User: The target is a putative DNA replication protein from Cequinquevirus.

Target sequence: MNKGYYAIIPANVRYDKDLPANAKLLYGEITTLRDDNGCCWASNSYFGNLYGVSNKSVSRWIKALVDKGYITSEIVYKENTKEIIHRCIKVLGSLD

Starting nanobody, numbered sequentially: EVQLVESGGGLVQPGGSLRLSCAASGRIEDFDILGWFRQAPGQEREFVALINVATDVTDYSDSAKGRFTISRDNAKNTVYLQMNSLKPEDTGVYFCAAVKTGYGYKKYWGQGTQVTVSS

This is the structural model for those sequences.
Amino acid sequence: MNKGYYAIIPANVRYDKDLPANAKLLYGEITTLRDDNGCCWASNSYFGNLYGVSNKSVSRWIKALVDKGYITSEIVYKENTKEIIHRCIKVLGSLD
Amino acid sequence: EVQLVESGGGLVQPGGSLRLSCAASGRIEDFDILGWFRQAPGQEREFVALINVATDVTDYSDSAKGRFTISRDNAKNTVYLQMNSLKPEDTGVYFCAAVKTGYGYKKYWGQGTQVTVSS
Repeated sequence: MNKGYYAIIPANVRYDKDLPANAKLLYGEITTLRDDNGCCWASNSYFGNLYGVSNKSVSRWIKALVDKGYITSEIVYKENTKEIIHRCIKVLGSLD
Repeated sequence: EVQLVESGGGLVQPGGSLRLSCAASGRIEDFDILGWFRQAPGQEREFVALINVATDVTDYSDSAKGRFTISRDNAKNTVYLQMNSLKPEDTGVYFCAAVKTGYGYKKYWGQGTQVTVSS
């Protein structure tokens, strides 16, 4: 039986009173999309279309997660250029 | 265990088109995400396109937007990448990917198909 199609939101994020509810859902989506390097490459437009919200709303929720230290967000450039390849969002571990 | 096999790569002139196929050994509707990545020599593997299986929402890298289209045919268990207006910068090995999160996180990759765009 296939049980895919769900997002996992850990308790430290799920119960964070300073996070908007949709930021918690976004955290779960980010964890499902990580590549082999732990990098989530999906655009704000993807998340916005998925949840029926604006790109600005998605940006606001990403910022909330960054400000809380749950994720990082950085721009990846083509080697030795200023050409942007993609944004890389990584989930930060609570313990190393 | 699911296997992914890409085909449809080749040599094409700038401005040309190719359609890549990714045949799966299992049902593609059982995955969460289907996608395409590419890798040029000396570069890291780069995101190109994805489709969310539950919603059919798609996403594309900035370099792919407007030129590439991801699609799927569940009856044939095949994922496609239609590539139009090809540029030399699109040269690389193209990989099909699938993600399944039920009963633990699993990611599957194909072996890749070479795309070369040169005049």

Model: All structures and binding effects here are computed, and would need experiments to confirm them.

User: Binder Y105, in CDR3, lies against target T32 and hydrogen-bonds to target R34's backbone. Does Y105→E make the binder stickier?

Model: No, it is predicted to be less sticky, with no reliable pose. Glutamate may replace the ring's packing poorly and be repelled by target D35 and D36.

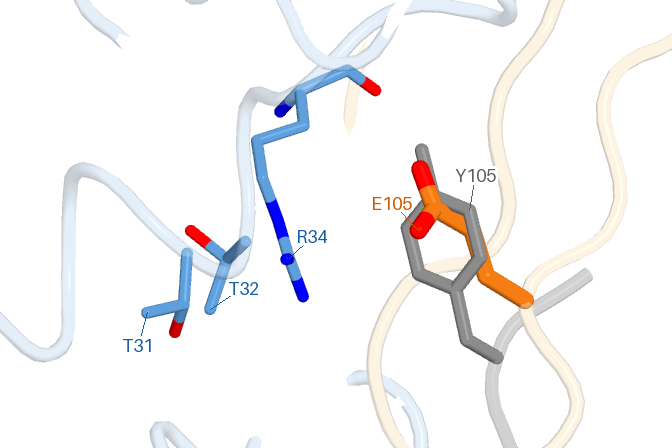
Y105→E with target T31, T32 and R34; close-ups show old side chains gray, new ones orange and target residues blue. Only one of the repeated predictions is pictured each time, with dashes for its possible hydrogen bonds; the text goes by what most predictions agree on, which may be fewer bonds.

User: Binder D30, in CDR1, has no steady target contact. Does D30→T compromise recognition?

Model: No, predicted recognition is about unchanged, though the pose is uncertain. This side chain probably contributes little, and the starting design stays.

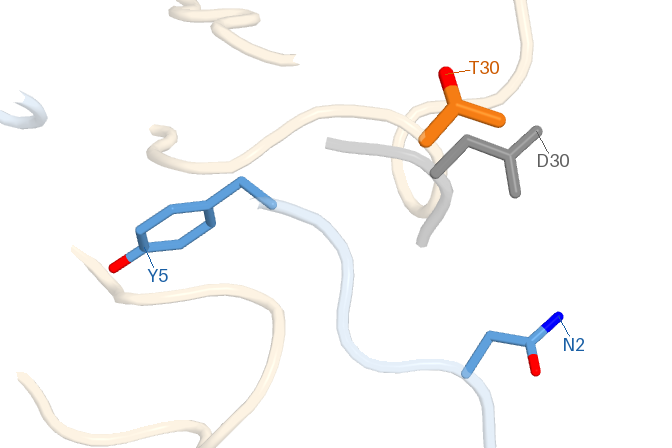
D30→T with target N2 and Y5.

User: In CDR3, binder K107 touches target D35, salt-bridges D36 and hydrogen-bonds to R34's backbone. Is the K107→L variant a stronger or weaker binder?

Model: Stronger, by prediction, and it becomes the running best. Leucine keeps only the D35 contact, while binder Y105 gains packing against target R34. Lysine's polar bonds may barely have repaid the cost of shedding water.

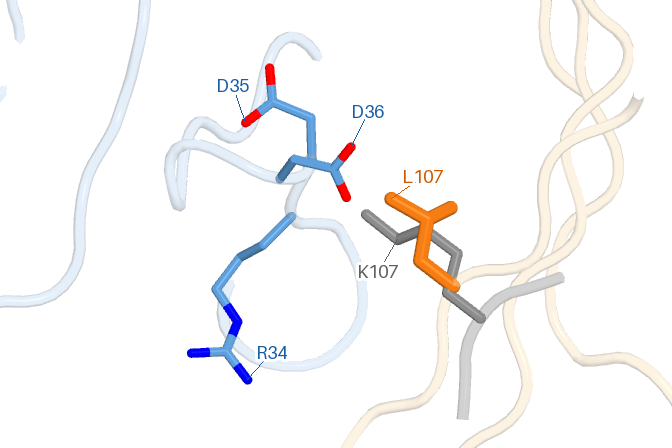
K107→L with target R34, D35 and D36.

User: In CDR2, binder L50 touches target Y46, while N52 hydrogen-bonds to it and touches target L50. CDR3's Y103 has no steady contact. Does L50→Y + N52→Y + Y103→V make the binder stickier?

Model: No, it is predicted to be far less sticky, and no dependable pose emerges. Two new rings may crowd target Y46, but the mutations' effects are entangled.

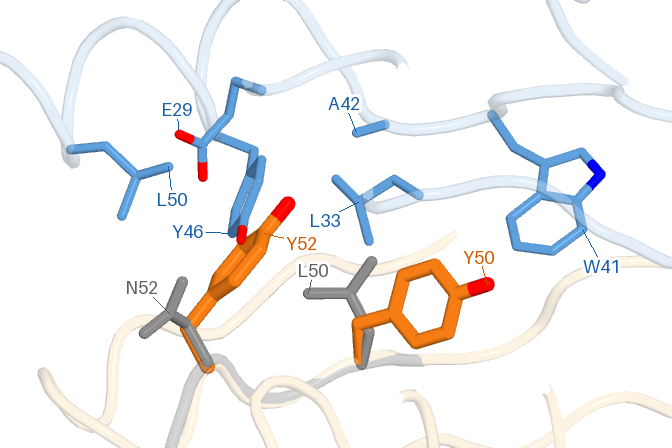
L50→Y and N52→Y laid onto the earlier pose, with target L33, W41 and Y46.

User: Binder Y105 now contacts target T32 and R34, bonding to the latter's backbone. Does Y105→R compromise recognition?

Model: No, predicted recognition improves, so it is carried forward. Arginine keeps those contacts and adds a hydrogen bond to target T32's backbone, probably because its long arm ends in several donors.

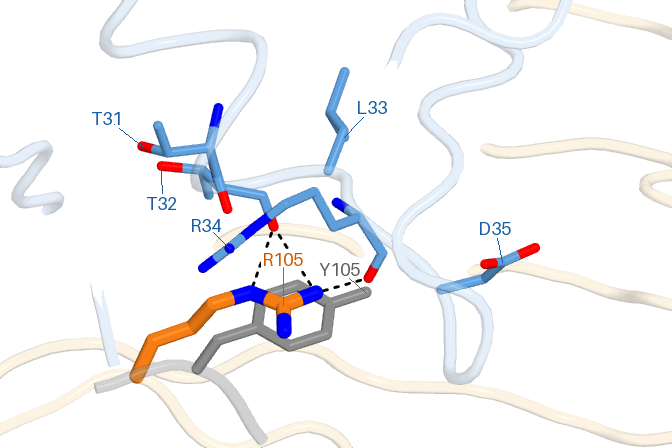
Y105→R with target T32 and R34.

User: Binder I33 in CDR1 touches target Y5 and L33, binder L50 touches target Y46, and CDR3's G102 grazes target Y6. Is I33→V + L50→M + G102→S stronger or weaker than the running best?

Model: It is modelled as stronger, and all three are kept. Valine retains both contacts, serine meets target Y6, and methionine reaches target L33, W41, A42 and Y46, though binder V57 loses target N49. Flexible methionine may fill this hydrophobic patch better, but the credit cannot be apportioned.

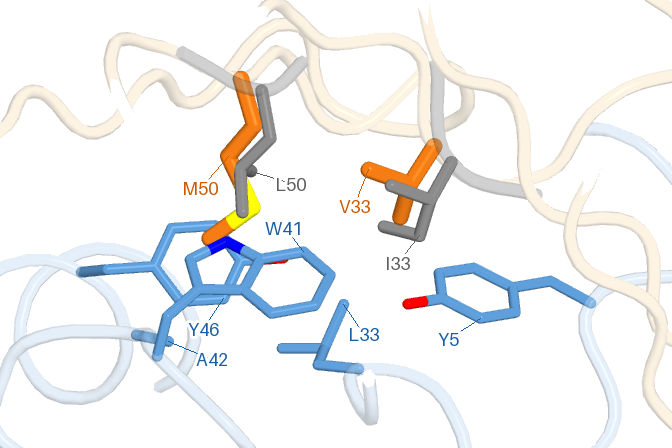
I33→V and L50→M with target Y5, L33, W41 and Y46.

User: Binder E29 in CDR1 brushes target N2, V99 in CDR3 brushes target T32, and L107 rests on target D35. Does E29→L + V99→R + L107→F make it stickier?

Model: No, far less sticky in the predictions. Leucine finds no steady partner, arginine bonds to the target's T32 and R34 backbones, and phenylalanine touches target R34, D35 and W41. But binder T101 and S102 lose target Y6, suggesting that the added bulk displaces CDR3.

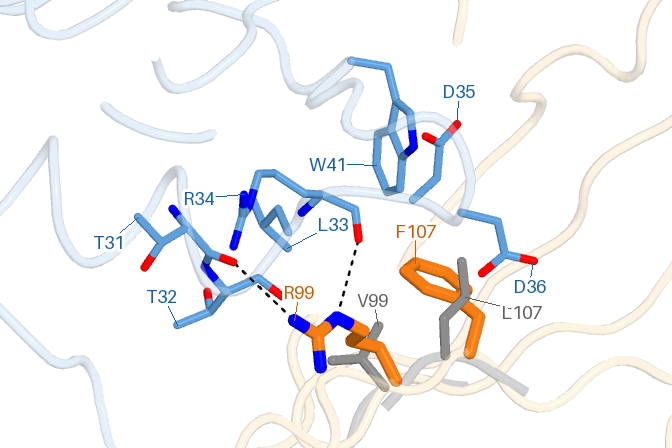
V99→R and L107→F with target T32, R34, D35 and W41.

User: Binder R105 touches target T32 and bonds to the T32 and R34 backbones. Does the reversal R105→Y compromise recognition?

Model: No, predicted recognition is essentially unaffected, and arginine stays. Tyrosine packs against both residues but bonds only to R34. Arginine's earlier advantage apparently depends on the surrounding residues.

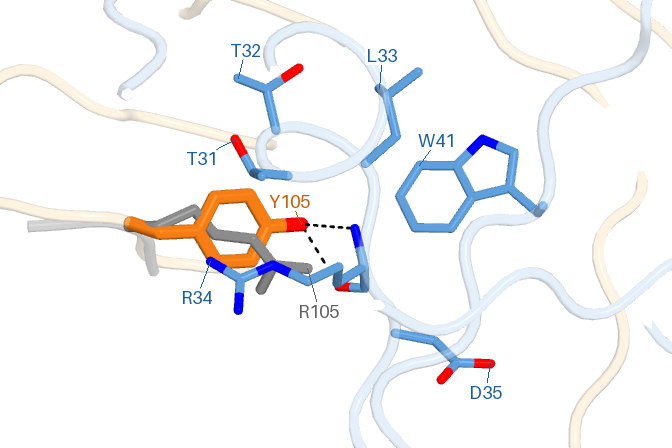
R105→Y with target T32 and R34.

User: CDR1's D32 touches target Y5, while binder N52 bonds to target Y46 and R105 to the target backbone. Is D32→Y + N52→A + R105→H a stronger or weaker binder?

Model: Much weaker, as computed. Tyrosine touches target Y5, T32 and L33 and bonds to target E29. However, alanine cannot bond to target Y46, and histidine keeps only the R34 backbone bond. Those losses may matter, though no mutation is isolated.

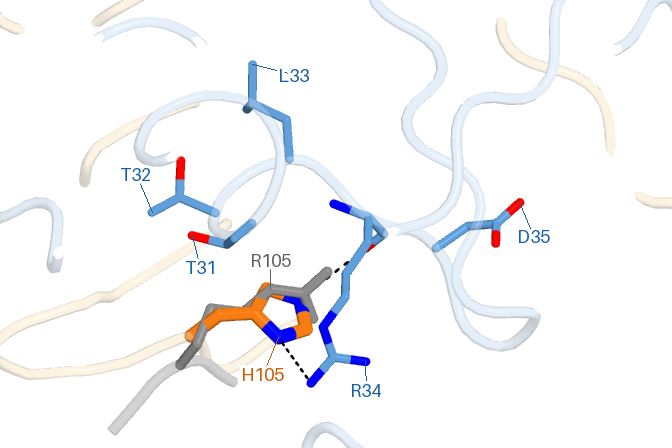
R105→H with target T32 and R34.

User: Binder V57, in CDR2, sits against target Y46 and L50. Does V57→I make the binder stickier?

Model: Yes, it is predicted to be stickier, making it the running best. Isoleucine also reaches target N49, and binder L107 picks up target W41, although a few other contacts lapse. The extra carbon probably covers this target helix better.

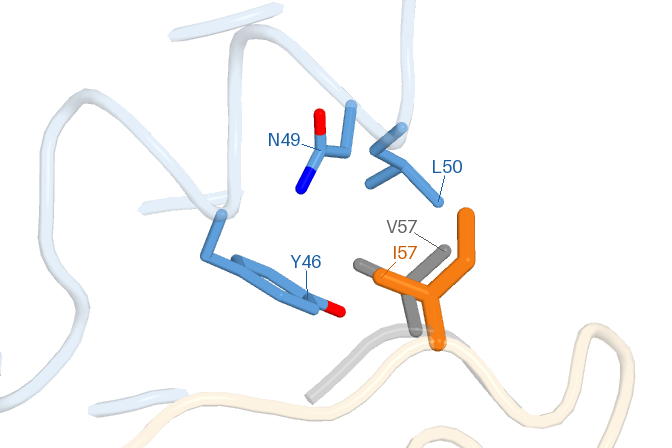
V57→I with target Y46, N49 and L50.

User: Binder N52 packs against target Y46 and hydrogen-bonds to it. Does N52→Y alone compromise recognition?

Model: Yes, predicted recognition is severely compromised, with no trustworthy pose. The ring probably does not fit, which could also explain the earlier triple containing it.

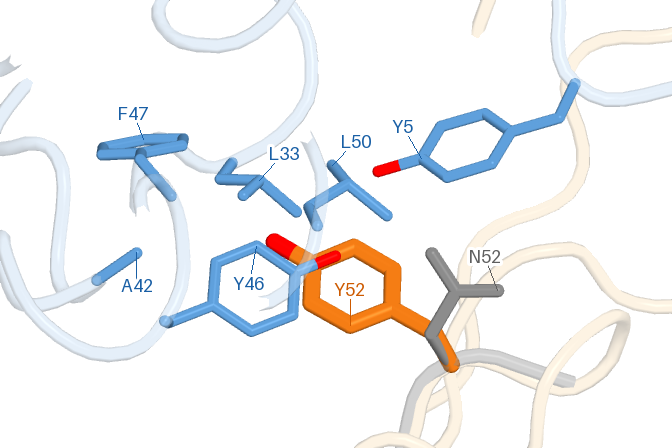
N52→Y laid onto the earlier pose, with target Y5, Y46 and L50.

User: At that same contact, is N52→T stronger or weaker than the running best?

Model: Much weaker, by prediction. Threonine still bonds to target Y46, but packs against target Y5 instead. Asparagine's shape seems to matter as well as its hydrogen bond.

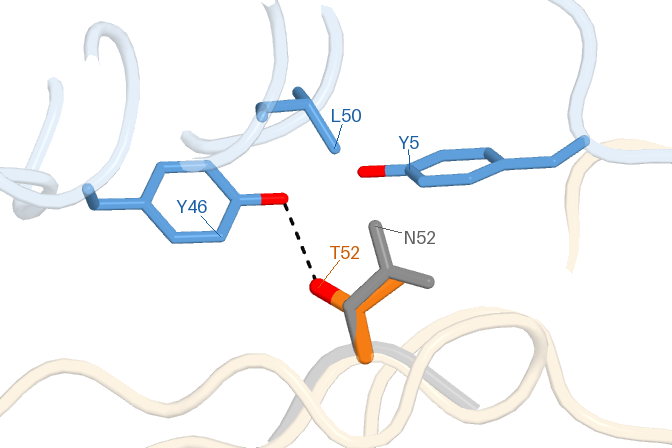
N52→T with target Y5 and Y46.

User: Binder V99 now touches target W41, and L107 touches target D35 and W41. Binder R105 touches target T32 and bonds to R34's backbone, close to its positive charge. Does V99→N + R105→D + L107→T make it stickier?

Model: No, it is computed to be far less sticky and lacks a convincing pose. Polar replacements may strip the hydrophobic cover from target W41, and aspartate may share glutamate's difficulty at 105.

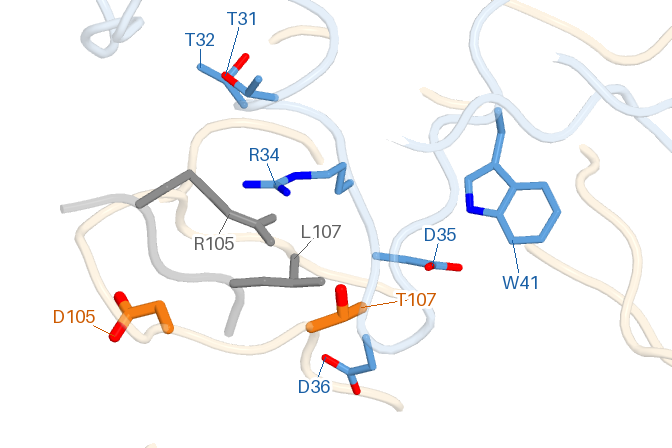
R105→D and L107→T with target T32, R34, D35 and W41.

User: Does R105→S alone, replacing that arginine beside target T32 and R34, compromise recognition?

Model: Yes, predicted recognition suffers. Serine only skims target T31 and T32, and binder D32 loses its bond to target Y5's backbone. Reach probably matters more than removing the like-charge pairing.

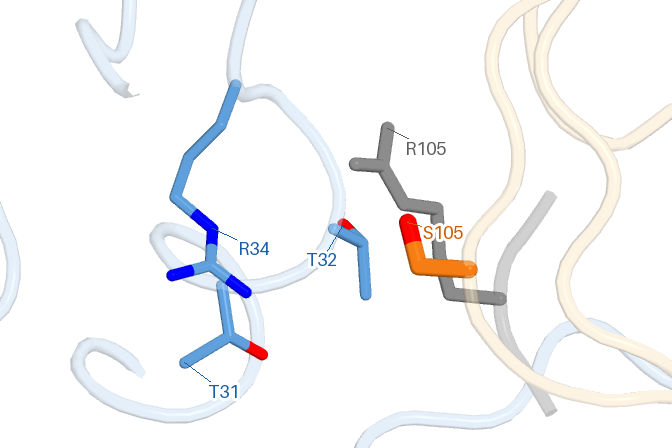
R105→S with target T31, T32 and R34.

User: Binder V99 lies against target W41. Is the V99→S variant stronger or weaker?

Model: It is expected to bind much more weakly. Serine makes no steady contact, binder D32 and R105 lose bonds to the target backbone, and binder V33 leaves target Y5. Valine may both cover the tryptophan and brace the binder's loops.

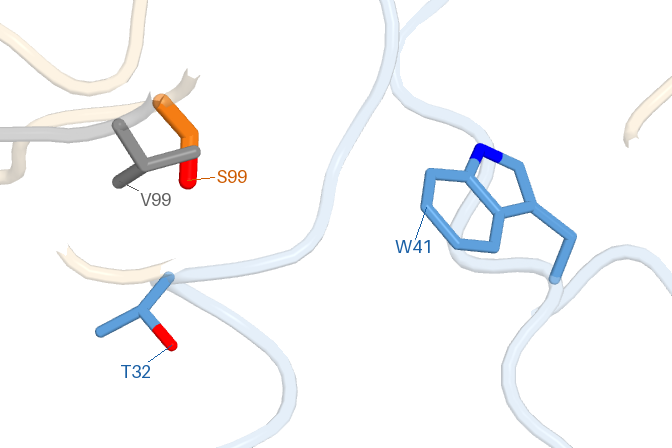
V99→S with target T32 and W41.

User: Binder V33 touches target Y5 and L33. CDR3's T101 bonds to the target's Y5 and Y6 backbones and touches both residues plus T32, while binder R105 holds target T32 and R34. Does V33→F + T101→Y + R105→H make it stickier?

Model: No, the prediction is far less sticky. Phenylalanine adds target T32, histidine keeps only the R34 bond, and tyrosine touches target I8 and T32 but loses both backbone bonds. Binder V99 and L107 also leave target W41, so the rings together may pry the surfaces apart.

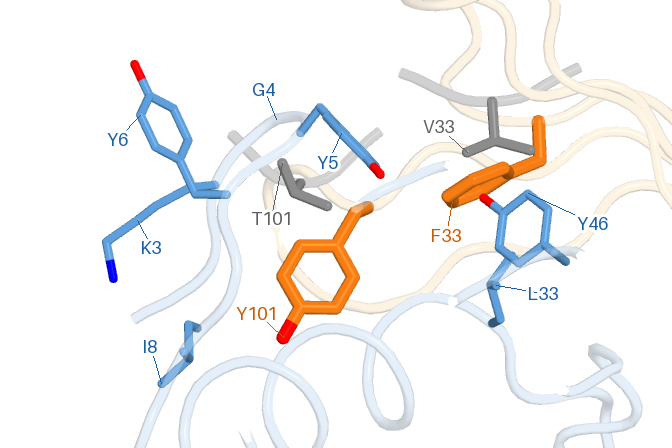
V33→F and T101→Y with target Y5, Y6, I8 and L33.

User: In CDR2, binder D59 hydrogen-bonds to target S43's side chain and backbone and touches target Y46. Does D59→E compromise recognition?

Model: Yes, severely in the predictions, although glutamate keeps all those contacts. Binder T101 loses target T32 and L107 loses target W41, so the extra length might shift the binder, but the contacts do not fully explain the drop.

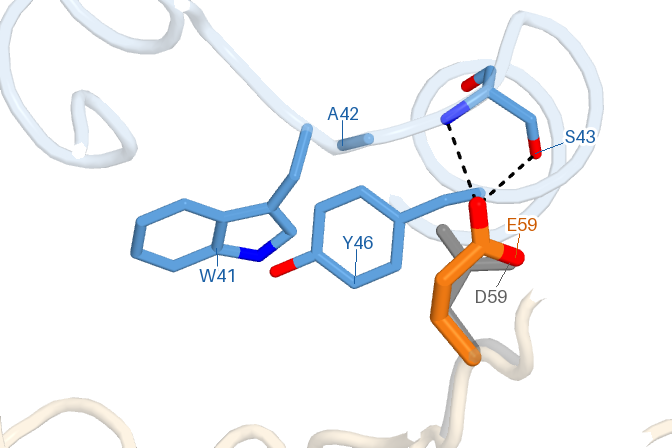
D59→E with target S43 and Y46.

User: Binder V33 touches target Y5 and L33, N52 bonds to target Y46, and D59 to target S43. Is V33→I + N52→L + D59→R stronger or weaker?

Model: Much weaker, as modelled, with no credible pose. Leucine and arginine cannot accept hydrogen bonds as the old side chains could, a plausible cause that this triple does not isolate.

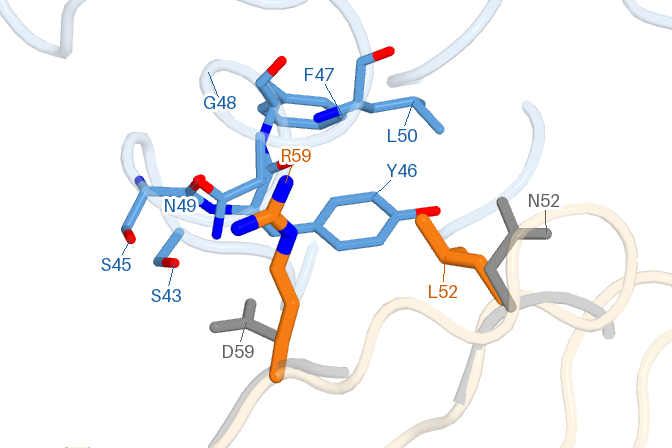
N52→L and D59→R laid onto the earlier pose, with target S43 and Y46.

User: Which design is best overall, and what does this target want?

Model: The best carries I33→V + L50→M + V57→I + G102→S + Y105→R + K107→L. It is predicted to bind far better than the starting design, with a confidently modelled interface.

Its sequence: EVQLVESGGGLVQPGGSLRLSCAASGRIEDFDVLGWFRQAPGQEREFVAMINVATDITDYSDSAKGRFTISRDNAKNTVYLQMNSLKPEDTGVYFCAAVKTSYGRKLYWGQGTQVTVSS

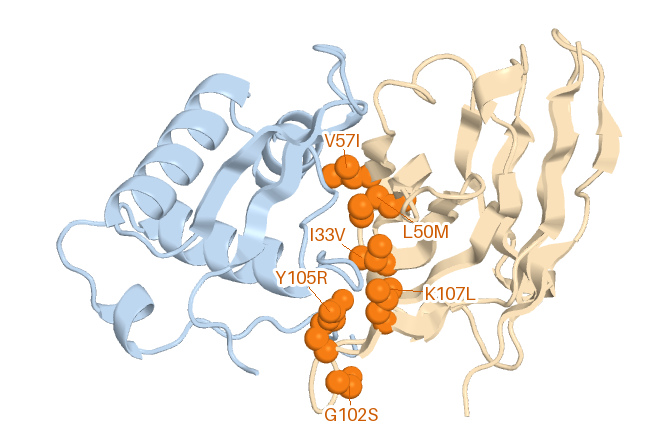
The whole final complex, with the target pale blue, the binder pale orange and side chains that differ from the start as orange spheres.

The predictions favor hydrophobic cover for target W41, from binder M50, V99 and L107 alongside framework F37 and F47, and binder I57 against the target's Y46 helix. They favor precisely sized polar partners: binder N52 for target Y46 and D59 for target S43. Position 105 suits a long side chain that bonds to target R34's backbone, either arginine or tyrosine.

Binder D32, V33 and T101 hold the target's Y5 region, though none was changed alone, and framework E44 and W109 bond to target N37 and D36.

The predictions disfavor serine at 99, serine or acidic residues at 105, and every replacement tried at 52 or 59. Combinations adding aromatic bulk also fare poorly, even when they gain contacts.